The starting design was a 77-residue helical minibinder against a GGDEF domain-containing protein from Pseudoalteromonas.

Target sequence: MLIIDIDHFKSINDEFGHDVGDIILKLLANKYNDIFVDNAQFARLGGEEFGGYLPTSKMLQVSDFCQHLIDLAHSINVKNVRHLTVSIGVAKQTPNEPLDKVMKRAEQALYVAKQTGRDRFEIAPN

Starting binder sequence: SDEETRFLLDILHYMVANPRDFSDEIYRLYKKAIDLIDSILASGKESETSPKALRFLKILLEQQVERYRAAQAAAAQ

Folding the sequences together gives this model.
Amino acid sequence: MLIIDIDHFKSINDEFGHDVGDIILKLLANKYNDIFVDNAQFARLGGEEFGGYLPTSKMLQVSDFCQHLIDLAHSINVKNVRHLTVSIGVAKQTPNEPLDKVMKRAEQALYVAKQTGRDRFEIAPN
Amino acid sequence: SDEETRFLLDILHYMVANPRDFSDEIYRLYKKAIDLIDSILASGKESETSPKALRFLKILLEQQVERYRAAQAAAAQ
């Protein structure tokens, strides 16, 4: 499970207006929908957060996948908004683990990604 | 309840493992899961599964239901 959050999104809205923030959300969602294919699931959770759910077979590639999500955020070019970045928290669901528990672990990993510099991903320990 | 939480977890795992199962039985189960999530969210009571997790699962189920409808429309004469 992945939780993706746009870095400094409040600052973008405050500086450029909510119209620019909404454009960024739409562009990012479109780019991510193009790479969450097959069994991979993607949805906007609300605000500046997105959720992803990857099948177990893709977990070996999760680091490369997360780096690709980060690189796609860098490619967004809207008005004078520069260097759009995202932070990502990842947690591998264990057998019988409830969805809210794996989501909490992913959110904690997201917090670590933000506290250690943003513009990066963090994988929760098992 | 524990039964509801287990049902929703099983539905998620099935959906991820079987994204191309467009049987009427599975479609009805996905609709039932959506109705259950709506019921839990509308109750205003705290559930074992957080509202954020329930909303995420509902969105994924709705995407799958839409894929089912598109597949049925493509198969129609």

Nothing here was measured; every structure and outcome is a computed prediction.

The binder rested on the target through helices 1 and 3. On helix 3, F56 lay against the target's strands, and K52 formed salt bridges with target E49 and E107. On helix 1, L12 and V16 leaned on target Y53, while H13 hydrogen-bonded to target Q93. Each variant was made from the best design so far, called the template. Residues belong to the binder unless marked as the target's.

## L12F and F56I

L12 had touched target Y53 and L99, and F56 had occupied a site lined by target M1, A43, L45, G51, G52, Y53 and M103. Together, L12F and F56I yielded a far looser predicted binder. No reliable pose emerged. Crowding at 12 or poor filling at 56 could have been responsible.

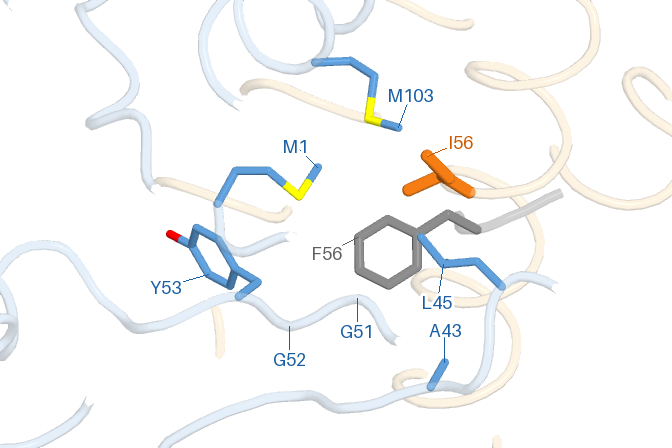
F56I, with the old side chain in gray, the new in orange, and target M1, A43, L45, G51, G52, Y53 and M103 in blue. These views use one predicted model apiece and draw its polar contacts as dashes; the text follows the consensus of the predictions, so the two can differ.

## I59K

I59K replaced a helix 3 isoleucine that rested against target A43. Its predicted effect was to improve binding, and it entered the template. The lysine kept that contact and hydrogen-bonded to the backbone of target R44, probably helped by its long stem and polar tip. H13 also gained packing and a hydrogen bond with target Y53.

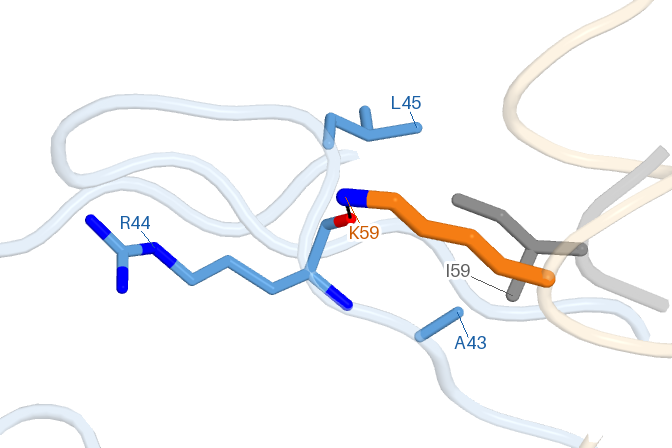
I59K beside target A43, R44 and L45.

## K52W and R67L

On helix 3, K52 had touched target L45 and M103 besides making its salt bridges, and R67 had hydrogen-bonded to target Q41. With K52W and R67L, engagement was expected to be severely impaired. The binder could not be placed with confidence. Both edits removed a positive charge with polar partners, so either may have mattered.

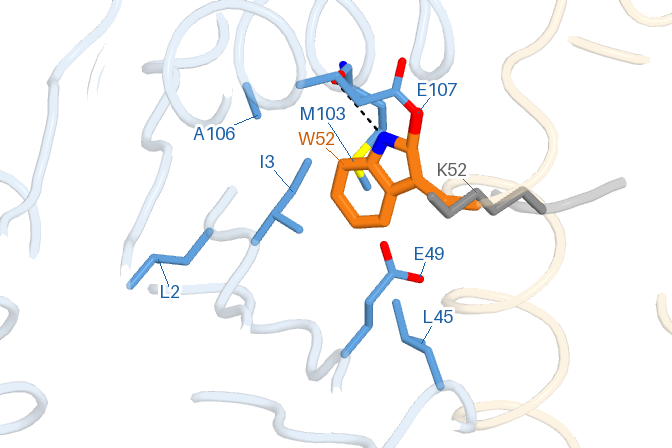
K52W among target L2, I3, L45, E49, M103, A106 and E107.

## V65I

V65I enlarged a helix 3 residue with no lasting target contact. This variant was predicted to be about as effective as the template and was not kept. The isoleucine also stayed clear of the target, which likely explains the indifference.

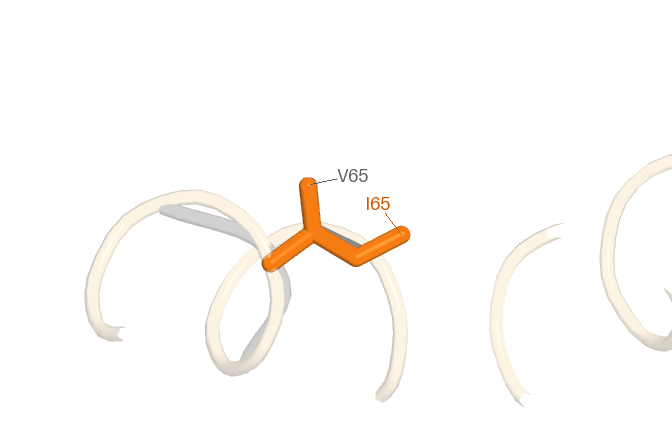
V65I, with no target residue near enough to draw.

## H13V and K52A

H13V replaced the histidine bonded to target Y53 and Q93, and K52A the lysine paired with target E49 and E107. Modelling suggested far poorer binding and gave no dependable pose. Neither new side chain could make those polar interactions. Losing K52 had again accompanied a large drop, though again alongside another edit.

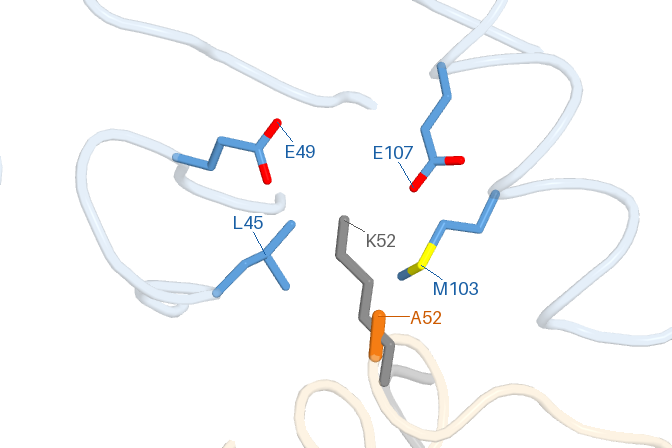
K52A with target L45, E49, M103 and E107.

## R6Y and L60F

R6 on helix 1 had grazed target N96, while L60 on helix 3 had lain over target Q41, F42 and A43. Applied to the template, R6Y and L60F gave a much looser binder in the prediction. Y6 found no stable partner. F60 reached on to target G51, G52 and Y53, while F56 lost target A43, G52 and Y53. The two rings may have competed for one site, although R6Y could have contributed.

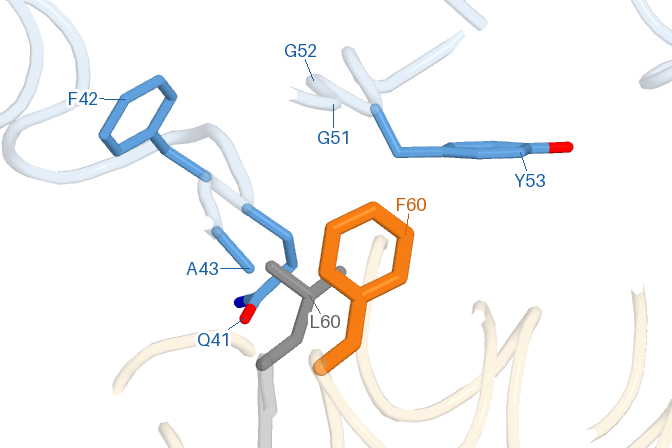
L60F with target Q41, F42, A43, G51, G52 and Y53.

## F56L

F56L removed the aromatic ring that lay against the target's strands. The computed effect was to reduce binding. Leucine still reached target M1, L45, G51 and M103 but missed target A43, G52 and Y53, and H13 also let go of target Y53. The smaller side chain apparently left this broad site underfilled.

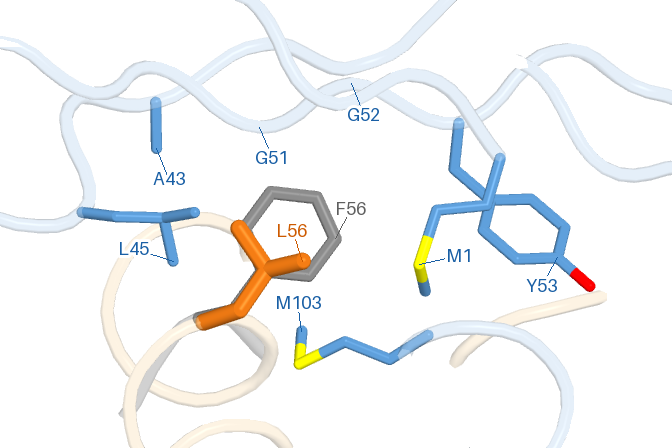
F56L amid target M1, A43, L45, G51, G52, Y53 and M103.

## L60K

L60K put a charge where leucine had covered target Q41, F42 and A43. With this edit, engagement was predicted to be greatly impaired. No trustworthy pose was found, but burying a charge beside the F56 site would plausibly be costly.

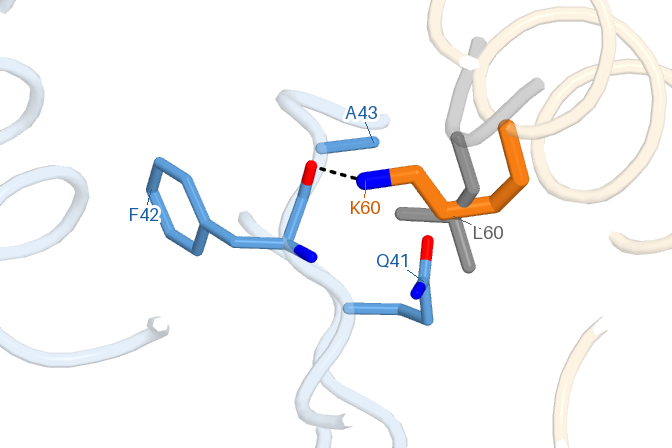
L60K next to target Q41, F42 and A43.

## H13N

H13N replaced the ring that lay against target Y53 and hydrogen-bonded to it and to target Q93. The variant was a weaker predicted binder than the template. Asparagine only brushed target Q93, and V16 lost target Q41. Polarity alone seemed insufficient without histidine's reach and flat ring.

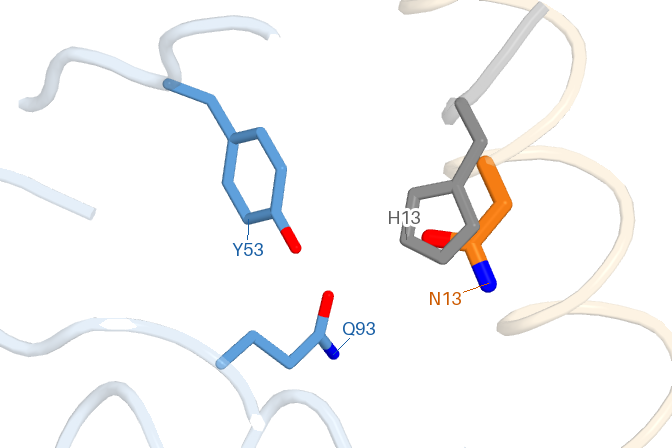
H13N with target Y53 and Q93.

## E48H

E48H changed a loop glutamate that skimmed target D100. The calculation suggested essentially unchanged binding, and the template stayed as it was. Histidine made the same marginal contact, so any repulsion between the two acids had probably been minor.

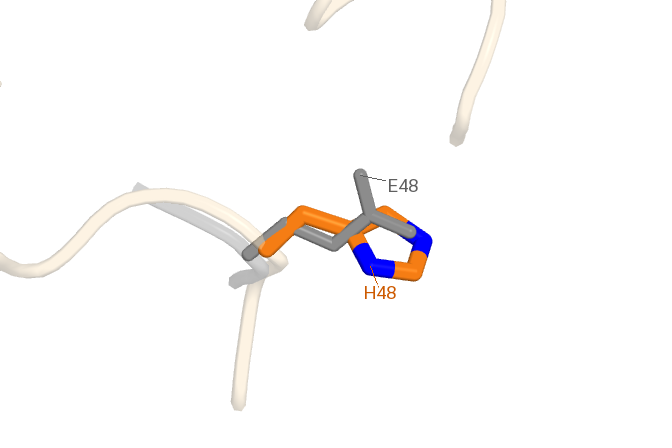
E48H, with no target residue within drawing distance.

## Q63E

Q63 on helix 3 had hydrogen-bonded to the backbone of target F42. Q63E, applied here, yielded a looser modelled binder. The bond disappeared, as did the contacts of F56 with target Y53 and K59 with target A43. Glutamine can donate a hydrogen bond and charged glutamate cannot, which suggests that this stretch of backbone needed a donor.

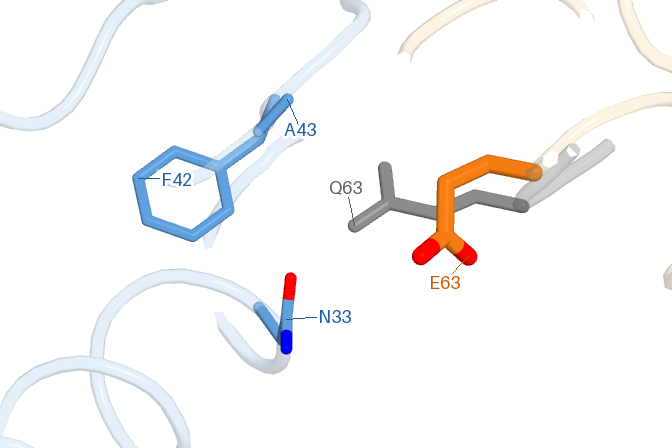
Q63E near target N33, F42 and A43.

## F56W

F56W enlarged the ring seated over target G51, G52 and their neighbors. Relative to the template, it improved predicted binding and was carried forward. Tryptophan kept most of the packing, traded target M103 for L99, and hydrogen-bonded to the backbone at target A43 and G51. In the loop, S50 gained hydrogen bonds to target D100. Glycines leave room on a strand's face, and the indole probably filled it better while offering an NH to the exposed backbone.

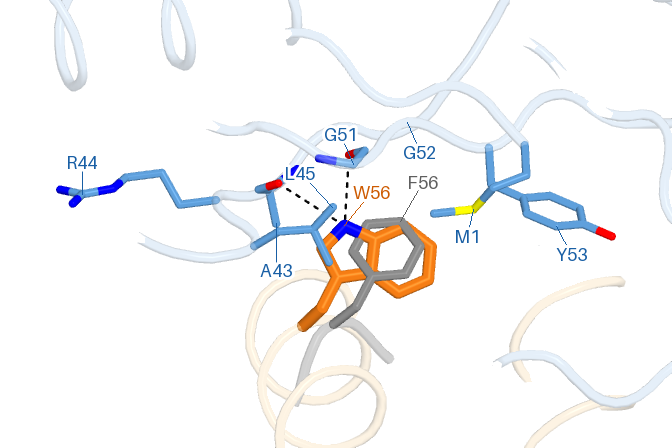
F56W with target M1, A43, R44, L45, G51, G52 and Y53.

## L9G and V16I

On helix 1, L9 had lightly touched target Q93, E97 and L99, and V16 had sat against target Q41, Y53 and P55. Taking on L9G and V16I was expected to impair engagement. G9 made no lasting contact, and I16 kept valine's partners, but H13 lost target Y53 and R67 lost its bond to target Q41. Glycine may have loosened the helix, or isoleucine may have nudged it aside.

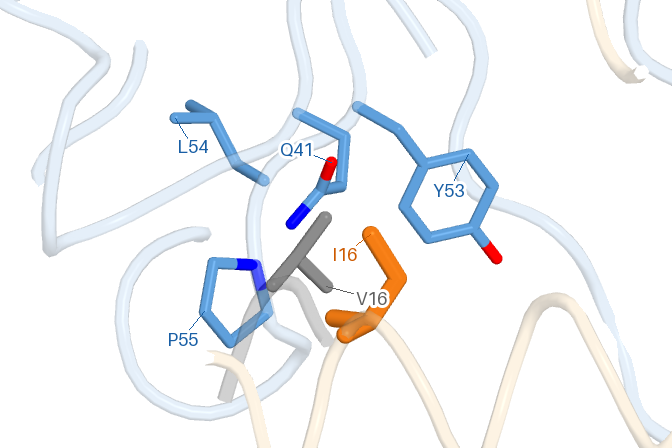
V16I against target Q41, Y53, L54 and P55.

## S1G and T49I

S1G altered the N-terminal residue, which had no regular partner, and T49I a loop residue that grazed target D100. This variant was a stronger predicted binder and became the template. G1 remained unengaged, and I49 only brushed target L99 and D100. Elsewhere, L9 settled against target L99, and M15 gained packing and a backbone hydrogen bond with target Q41. The edited residues' own contacts did not explain the gain, and neither edit could be credited alone.

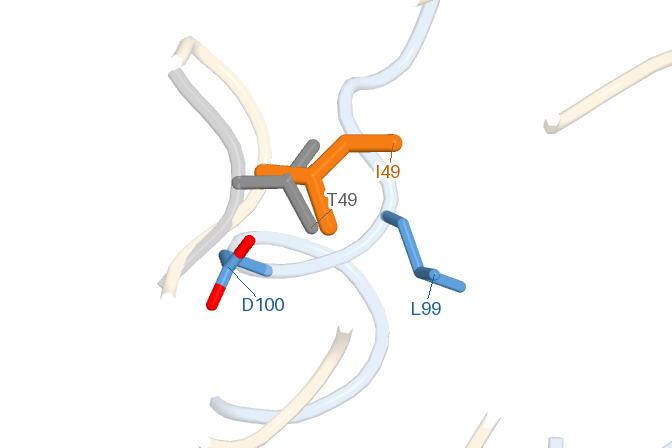
T49I beside target L99 and D100.

## P19N

P19N replaced a proline that touched target V37 from the loop after helix 1. Modelling pointed to far poorer binding. Asparagine scarcely reached target N39. Although V16 and K59 picked up hydrogen bonds, H13 lost target Y53 and M15 lost its bond to target Q41. Proline's rigidity may have helped position helix 1.

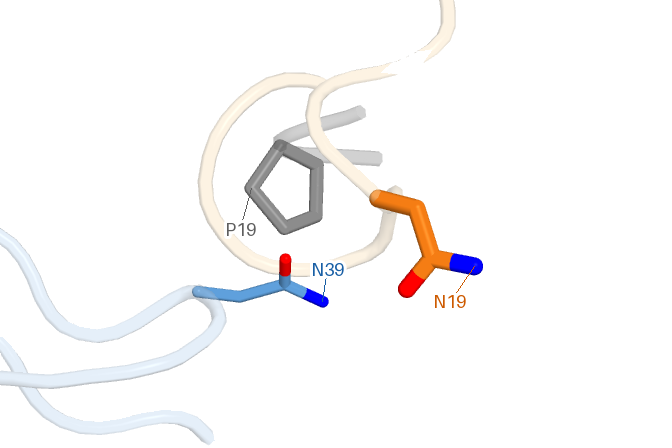
P19N near target N39, with the old binder laid onto the new pose.

## A17K and R67H

A17 on helix 1 had just reached target P55, and R67 had hydrogen-bonded to target Q41. A17K and R67H together produced a much looser computed binder. Neither new residue held a contact, and L9 came away from target L99. Histidine may have been too short to replace arginine, but a cost from A17K could not be excluded.

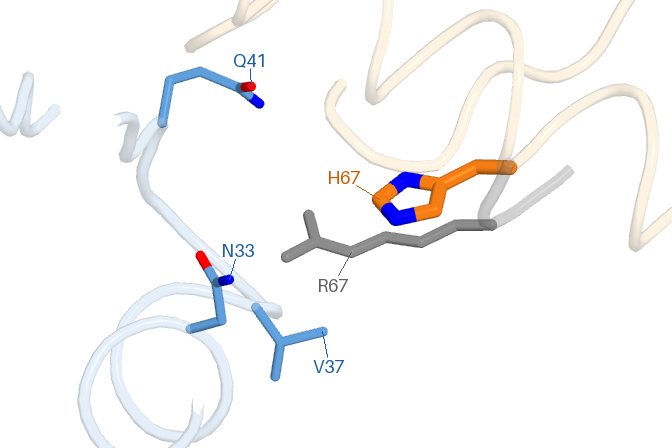
R67H with target N33, V37 and Q41.

## R6G

R6G removed a helix 1 side chain that by then had no persistent target contact. It did essentially nothing to predicted binding and was not adopted. Glycine likewise made no contact, consistent with a position outside the interface.

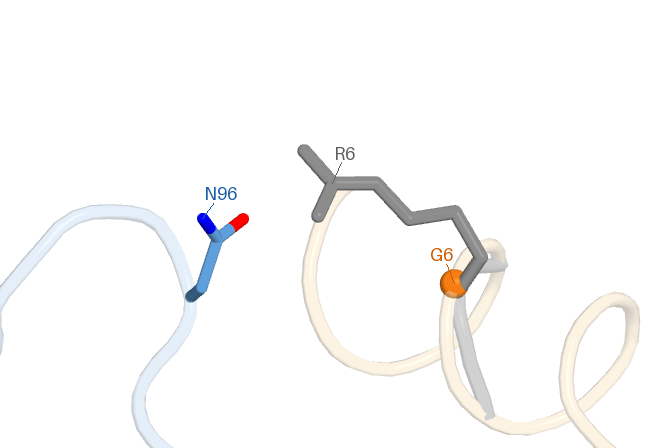
R6G near target N96.

## The final design and what the target wants

The best design carried S1G, T49I, F56W and I59K. It was predicted to bind far better than the start, with a confidently modelled interface.

Final binder sequence: GDEETRFLLDILHYMVANPRDFSDEIYRLYKKAIDLIDSILASGKESEISPKALRWLKKLLEQQVERYRAAQAAAAQ

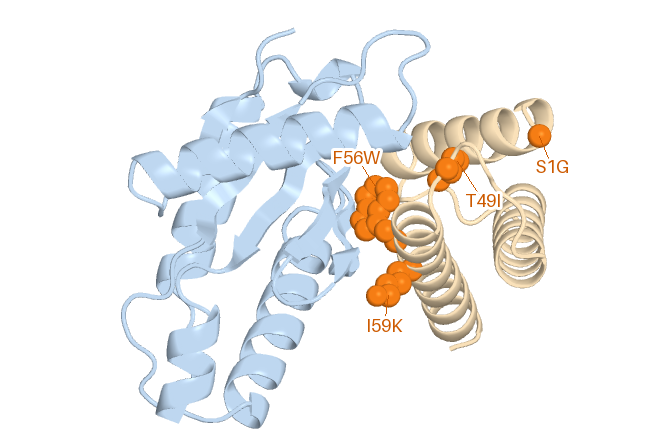
The final complex, with the target pale blue, the binder pale orange and the side chains changed from the start as orange spheres.

The predictions favored a large aromatic residue at binder position 56, over target G51 and G52: tryptophan, with its backbone hydrogen bonding, ahead of phenylalanine, and phenylalanine ahead of leucine. Beside it they favored a medium-sized hydrophobic side chain at 60, while L12 and V16 supplied packing on target Y53.

Around that core, they favored hydrogen-bond donors with enough reach: histidine at 13, glutamine at 63 and lysine at 59, although the lysine's bond did not persist in the final model. Proline was preferred to asparagine at 19. Keeping K52 by target E49 and E107 and R67 by target Q41 looked prudent, but the evidence came only from paired edits, as it did for S1G and T49I.

The predictions argued against shrinking 56, charging 60, shortening 13 or making 63 acidic, and probably against a second ring at 60. Single edits at the peripheral positions 6, 48 and 65 made little predicted difference.